# Substitutions in a minibinder against a MazG domain protein

The target was a MazG nucleotide pyrophosphohydrolase domain protein from Oscillospiraceae.

Target sequence: MTESKPHKIYCEALNKWGAEAQTLMVFEEMSELQKELCKHARGKDNREAIAEEIADVQIMLEQMMILHDCEDLVEVQKFKKTHRLKVRLEQEKWEYEHGAWQCSNCGEDNPYGLDYDTEKFSNYCPRCGAKMDLED

Starting binder: SRERRREKAELTRALMRNVKELARLARRLRRIQRRGGSEAEYERLLDRMEQVIENQLDVIRQLKALL

In silico complex, binder last:
Amino acid sequence: MTESKPHKIYCEALNKWGAEAQTLMVFEEMSELQKELCKHARGKDNREAIAEEIADVQIMLEQMMILHDCEDLVEVQKFKKTHRLKVRLEQEKWEYEHGAWQCSNCGEDNPYGLDYDTEKFSNYCPRCGAKMDLED
Amino acid sequence: SRERRREKAELTRALMRNVKELARLARRLRRIQRRGGSEAEYERLLDRMEQVIENQLDVIRQLKALL
Repeated sequence: MTESKPHKIYCEALNKWGAEAQTLMVFEEMSELQKELCKHARGKDNREAIAEEIADVQIMLEQMMILHDCEDLVEVQKFKKTHRLKVRLEQEKWEYEHGAWQCSNCGEDNPYGLDYDTEKFSNYCPRCGAKMDLED
Repeated sequence: SRERRREKAELTRALMRNVKELARLARRLRRIQRRGGSEAEYERLLDRMEQVIENQLDVIRQLKALL
């Protein structure tokens, strides 16, 4: 009863059915999840179906990390991408309000106003110093 | 067999085409959500995504049958 990791089960599945079959299962489970997300976008109350498909995708992604020997690489990428997400969530935006682009932190107009010929949005608000998210 | 390998190659190309098309459709839906757009266009994109998803599941079933 000390076994709490399903790693051995995933290795057995890869050995039994093979890399090609399990790779196709990734495509299948991702497609099933996309299908449920489309239903949700149309207003269907399908929380349990979404959870089922998320679990299926997660199980298959664990098998892919074993197959490609990349668990450590994936953890590095997750750490890096989560940090970048946190940084972006702390950034402000240029918002178009009342005929001007305004800083979402301080409310001041972009100093270039409607002068479209000379300037672009800055990475920092020139009034309050807030870091601005320019990514789409 | 040669016929089996040809069928597999064609289905694999269809698999990848569907992946790319779904990504394109998702980007368009996101743009409508962020900037606004017509209700009719939003529904057409969801209809198209469902069609591509069902075709993808069929492609996968056929690939599995060739293994």

All structures here were modeled, so read every binding effect as a prediction, not a measurement.

## Glu10Ala and Leu15Met

The binder carrying Glu10Ala and Leu15Met was predicted to match the starting design. On the first helix, position 10 made no steady contact either way, while Met15 kept leucine's contact with target Phe27 and also reached target Leu24. Neither substitution was kept.

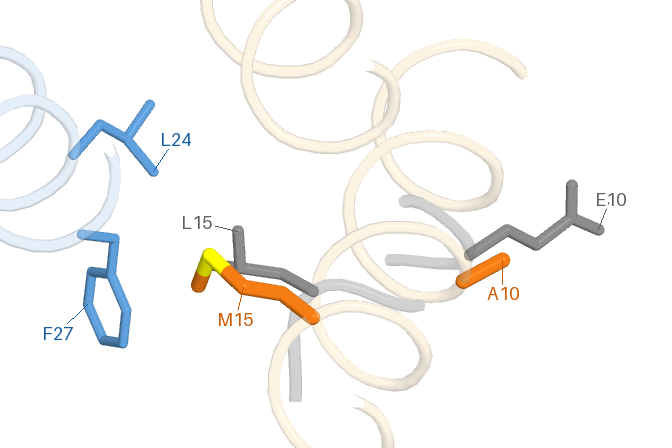
Leu15Met and Glu10Ala with target Leu24 and Phe27; old side chains are gray, new ones orange and target residues blue. Throughout, dashed lines are the polar contacts of just the one model drawn; the discussion ignores those that don't recur across predictions.

## Glu50Gln, Glu54Ile, Leu57Ile and Leu67Val

Given these substitutions, the variant was expected to fall far short of the starting design, and it could not be placed reliably. On the second helix, Glu50 and Glu54 had formed salt bridges with target Arg42 and Lys35, so losing both charges plausibly contributed.

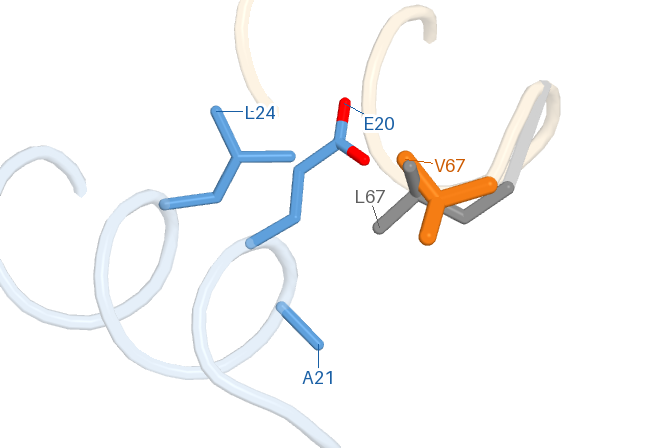
Leu67Val, overlaid on the earlier design's pose, with target Glu20, Ala21 and Leu24.

## Leu46Val and Lys64Met

Taken together, Leu46Val and Lys64Met appeared neutral for predicted binding and were dropped. Val46 still touched target Arg42 but traded target Ala41 for Cys38. Met64 lost lysine's salt bridge to target Glu28 and gained nonpolar contact with target Met25, perhaps an even exchange.

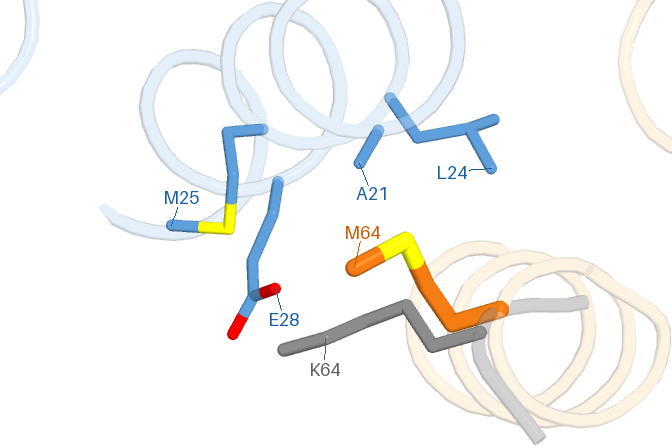
Lys64Met with target Ala21, Leu24, Met25 and Glu28.

## Leu15Ala, Val19Ile, Leu46Arg and Asp47Arg

This variant greatly underperformed the starting design in predicted binding and had no dependable pose. Leu15 and Val19 had rested against target Phe27, while Leu46 and Asp47 had met target Arg42. Alanine probably lost packing, and the new arginines may have repelled Arg42.

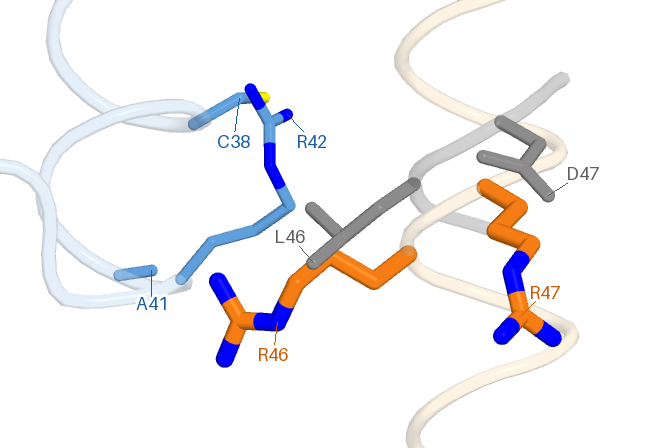
Leu46Arg and Asp47Arg with target Cys38, Ala41 and Arg42.

## Arg30Gln and Glu43Phe

Given Arg30Gln and Glu43Phe, the variant was expected to surpass the starting design. Gln30 gave up a marginal contact with target Asp136. Where Glu43 had only grazed target Arg42, Phe43 lay against it, possibly because aromatic rings suit arginine's flat, charged end. Both substitutions were carried forward, their separate effects unknown.

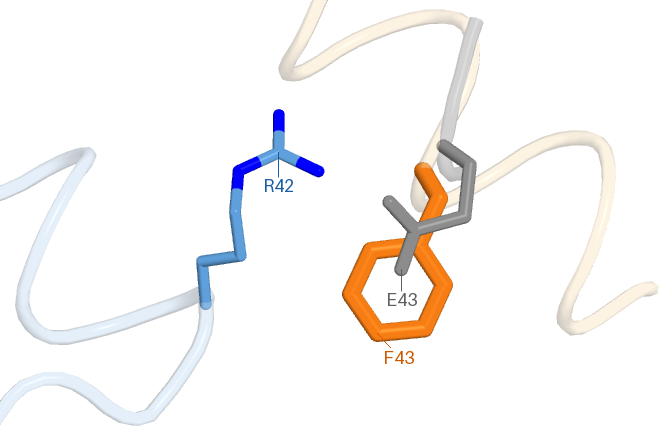
Glu43Phe with target Arg42.

## Leu22His, Leu46Ser, Met49Phe and Glu50Lys

As a group, these substitutions strongly disfavored predicted binding relative to the best design so far, leaving the pose uncertain. Leu46 and Met49 had covered target Ala41 and Cys38, and Glu50 had paired with target Arg42. Disturbed packing and charge reversal were both plausible causes.

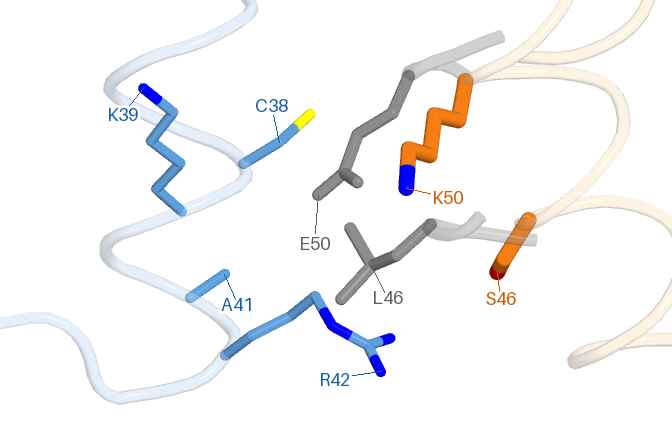
Glu50Lys and Leu46Ser with target Cys38, Lys39, Ala41 and Arg42.

## Leu22His, Met49Lys, Ile53His and Leu57Lys

The binder carrying this set was predicted to trail far behind the best design so far, and it found no convincing position. Met49, Ile53 and Leu57 had lined the target helix from Ser31 to Cys38. Burying polar or charged replacements there probably cost too much lost hydration.

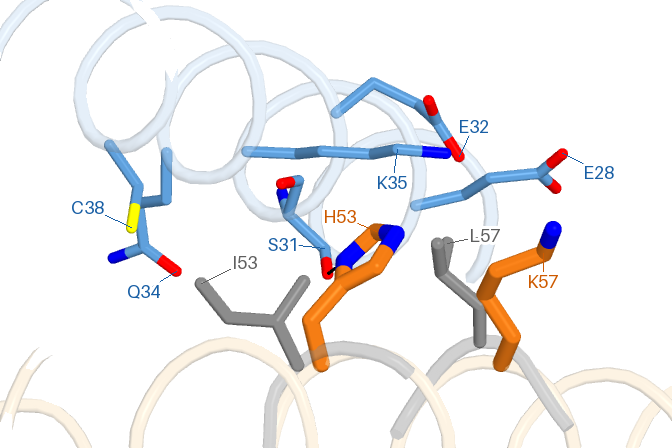
Ile53His and Leu57Lys with target Ser31, Glu32, Gln34 and Lys35.

## Phe43Ile and Ile53Arg

With Phe43Ile and Ile53Arg, binding was expected to fall far below that of the best design so far. No reliable pose emerged. The ring against target Arg42 was gone, and Arg53 may have brought repulsion where isoleucine had nestled against target Gln34 and Lys35.

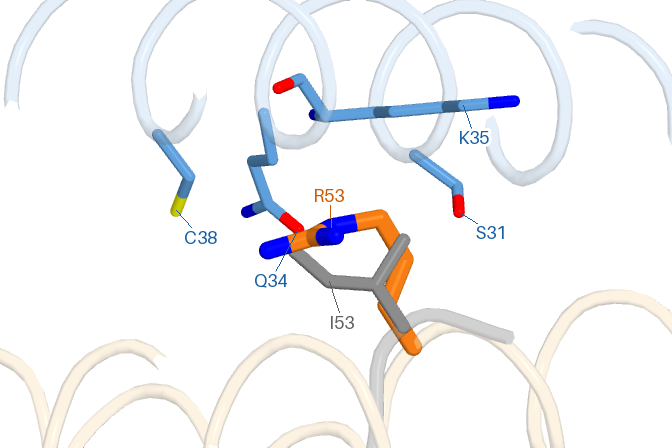
Ile53Arg with target Ser31, Gln34, Lys35 and Cys38.

## Lys8Arg, Arg34Lys, Asp47Pro and Glu50Arg

Together, these substitutions sharply weakened predicted binding and left the placement unresolved. All four original residues had formed salt bridges. Positions 8 and 34 stayed positive, but both acidic partners of target Arg42 disappeared, and proline may also have distorted the binder's second helix.

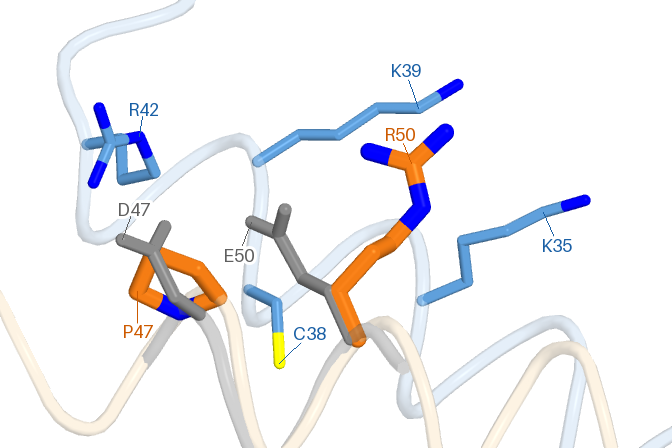
Glu50Arg and Asp47Pro with target Lys35, Cys38, Lys39 and Arg42.

## Leu15Glu and Lys64Met

The variant carrying Leu15Glu and Lys64Met greatly underperformed the best design so far in predicted binding, with no trustworthy pose. Because Lys64Met had been tolerated earlier, suspicion fell on Glu15, which put a charge where leucine had covered target Phe27.

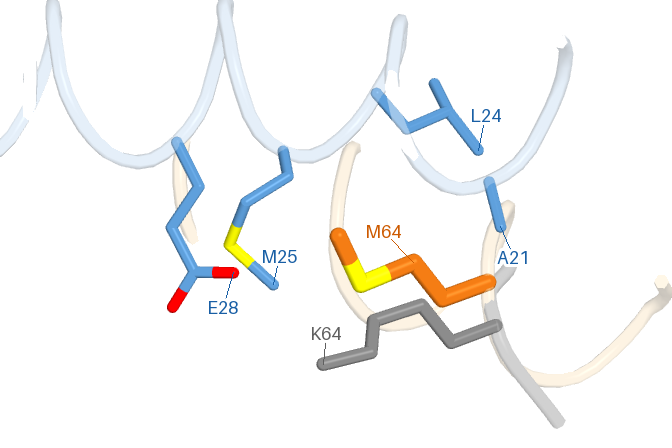
Lys64Met with target Ala21, Leu24, Met25 and Glu28.

## Gln56Glu and Leu63Glu

Given Gln56Glu and Leu63Glu, the variant was expected to fall far short of the best design so far, and its position was uncertain. Gln56 had merely brushed target Ser31, whereas Leu63 had leaned on target Leu24, probably a poor neighbor for a carboxylate.

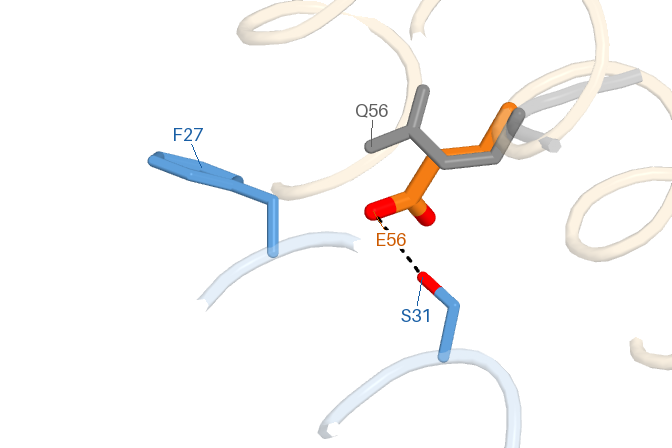
Gln56Glu with target Phe27 and Ser31.

## Ala26Gly and Arg34Tyr

As a pair, Ala26Gly and Arg34Tyr favored predicted binding, and both were kept. Neither new residue touched the target steadily, and the salt bridge from Arg34 to target Asp136 was lost. Binder Ile53 gained contact with target Ser31, but the contacts did not clearly explain the improvement.

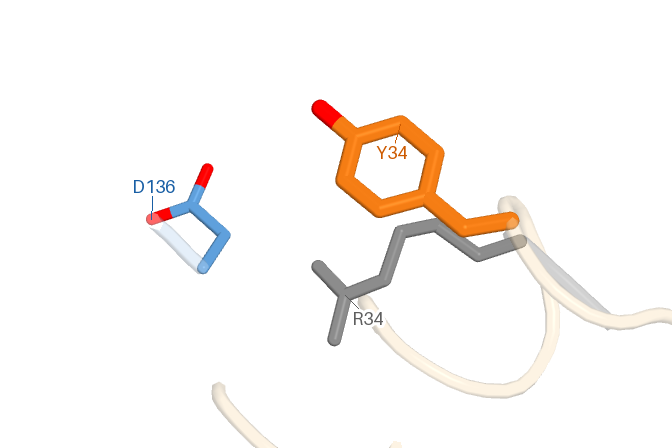
Arg34Tyr with target Asp136.

## Leu15Met, Leu46Ile, Ile53Leu and Glu54Asp

The binder carrying these substitutions was predicted to outperform the best design so far. Met15 added target Leu24, and Ile46 reached beyond target Ala41 to Cys38 and Arg42. Leu53 retained target Ser31, Gln34 and Lys35. Asp54 preserved the salt bridge to that lysine, which binder Leu57 now touched too. Similar chemistry in new shapes may have improved the fit, and all four were carried forward.

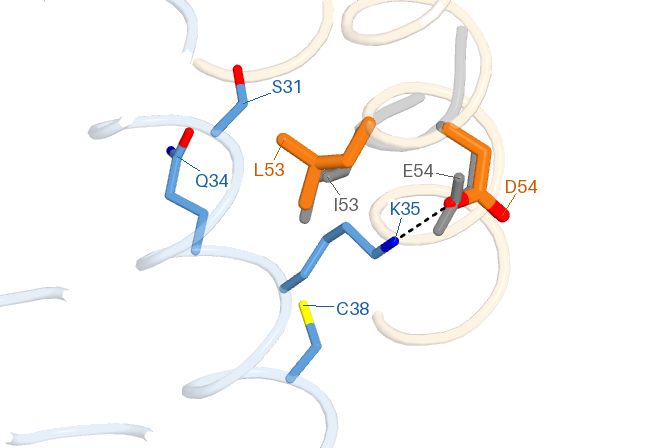
Ile53Leu and Glu54Asp with target Ser31, Gln34, Lys35 and Cys38.

## Tyr34Arg and Arg35His

Given Tyr34Arg and Arg35His, the variant was expected to roughly equal the best design so far. Position 34 still lacked a steady partner, and His35 gained only a glancing contact with target Trp101. Neither substitution was kept.

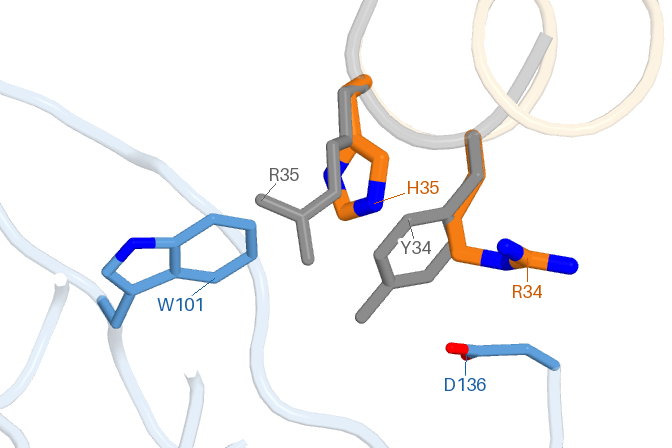
Tyr34Arg and Arg35His with target Trp101 and Asp136.

## Glu3Ala and Tyr34Arg

Taken together, Glu3Ala and Tyr34Arg appeared neutral in the model and were not adopted. Position 3 had no steady contact either way, while Arg34 regained its salt bridge to target Asp136. This suggested that neither the bridge nor the tyrosine mattered much.

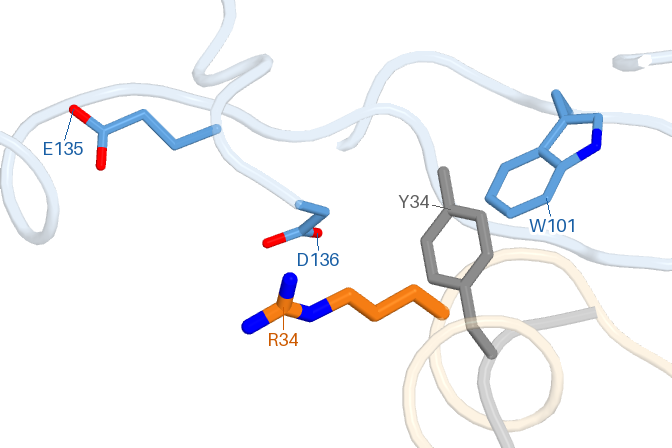
Tyr34Arg with target Trp101, Glu135 and Asp136.

## Val19Tyr and Leu53Phe

The binder carrying Val19Tyr and Leu53Phe greatly underperformed the best design so far in predicted binding. Tyr19 stayed on target Phe27, Phe53 added target Cys38, and binder Arg61 gained salt bridges to target Glu28 and Glu32. However, binder Met15 lost target Leu24, hinting that the bulky rings shifted the fit.

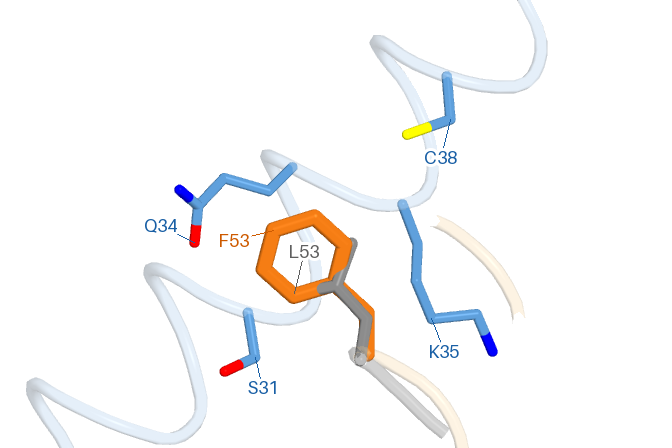
Leu53Phe with target Ser31, Gln34, Lys35 and Cys38.

## Tyr34Phe and Leu53Phe

With Tyr34Phe and Leu53Phe, the variant was expected to fall far short of the best design so far. Position 34 remained unengaged. Phe53 again reached target Cys38, but binder Val19 and Leu57 lost target Phe27 and Lys35, respectively. Two setbacks sharing Phe53 suggested that it was too large.

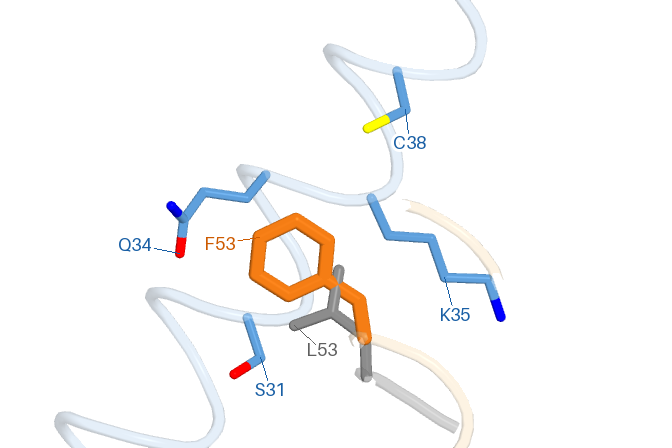
Leu53Phe with target Ser31, Gln34, Lys35 and Cys38.

## Phe43Glu, Leu53Val, Leu57Met and Leu67Gln

In combination, these substitutions strongly disfavored predicted binding. Glu43 let go of target Arg42, Val53 lost target Gln34, Met57 only skimmed the surface, and Gln67 lost target Glu20 and Leu24. Thinner packing along the whole interface was the likely cause.

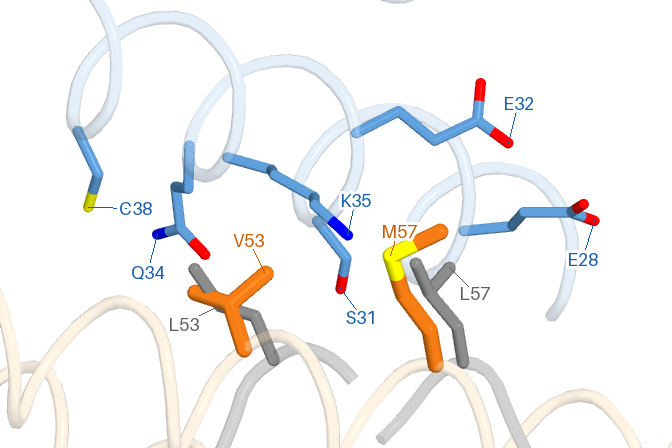
Leu53Val and Leu57Met with target Ser31, Glu32, Gln34 and Lys35.

## Ile46Val and Gln56Glu

The binder carrying Ile46Val and Gln56Glu was predicted to underperform the best design so far. Val46 kept isoleucine's partners and binder Met16 gained target Phe27, so the contacts explained little. Glu56 grazed target Phe27 as well as Ser31, and a charge near that ring may have been unfavorable.

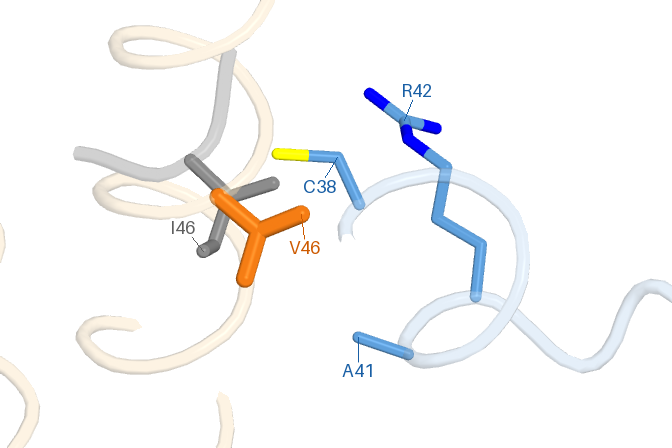
Ile46Val with target Cys38, Ala41 and Arg42.

## The final design and what the target wants

The best design overall combined Leu15Met, Ala26Gly, Arg30Gln, Arg34Tyr, Glu43Phe, Leu46Ile, Ile53Leu and Glu54Asp, and was predicted to bind far better than the start.

Final binder: SRERRREKAELTRAMMRNVKELARLGRRLQRIQYRGGSEAEYFRLIDRMEQVLDNQLDVIRQLKALL

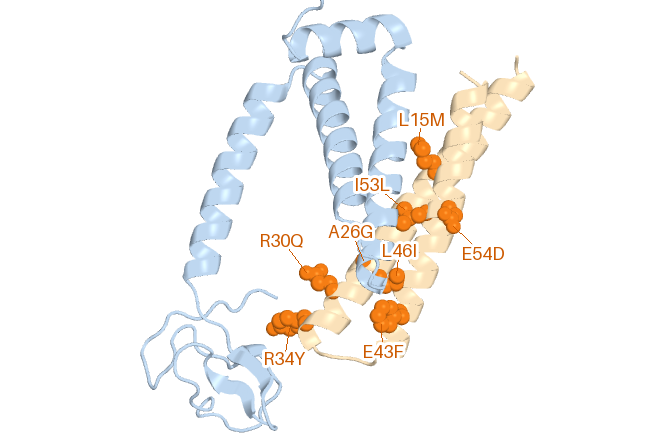
The final complex, with the target pale blue, the binder pale orange and substituted side chains as orange spheres.

The predictions favored a nonpolar face laid along the target's helical surface. Binder Met15, Val19, Ile60, Leu63 and Leu67 covered the patch around target Leu24 and Phe27, while binder Leu53 and Leu57 held the middle. Position 53 appeared to need a medium aliphatic side chain, leucine or isoleucine. Near target Arg42, the favored design had an aromatic ring at binder position 43 and a branched aliphatic residue at 46.

Complementary charges bordered this face: acids at binder positions 47 and 50 for target Arg42, an acid at 54 for target Lys35, and lysines at 8 and 64 for target Glu20 and Glu28, although the last bridge seemed replaceable. Since substitutions always came in groups, individual effects remained inferences. Overall, the predictions argued against removing or reversing those acids, charging the nonpolar face, or crowding position 53 with a ring.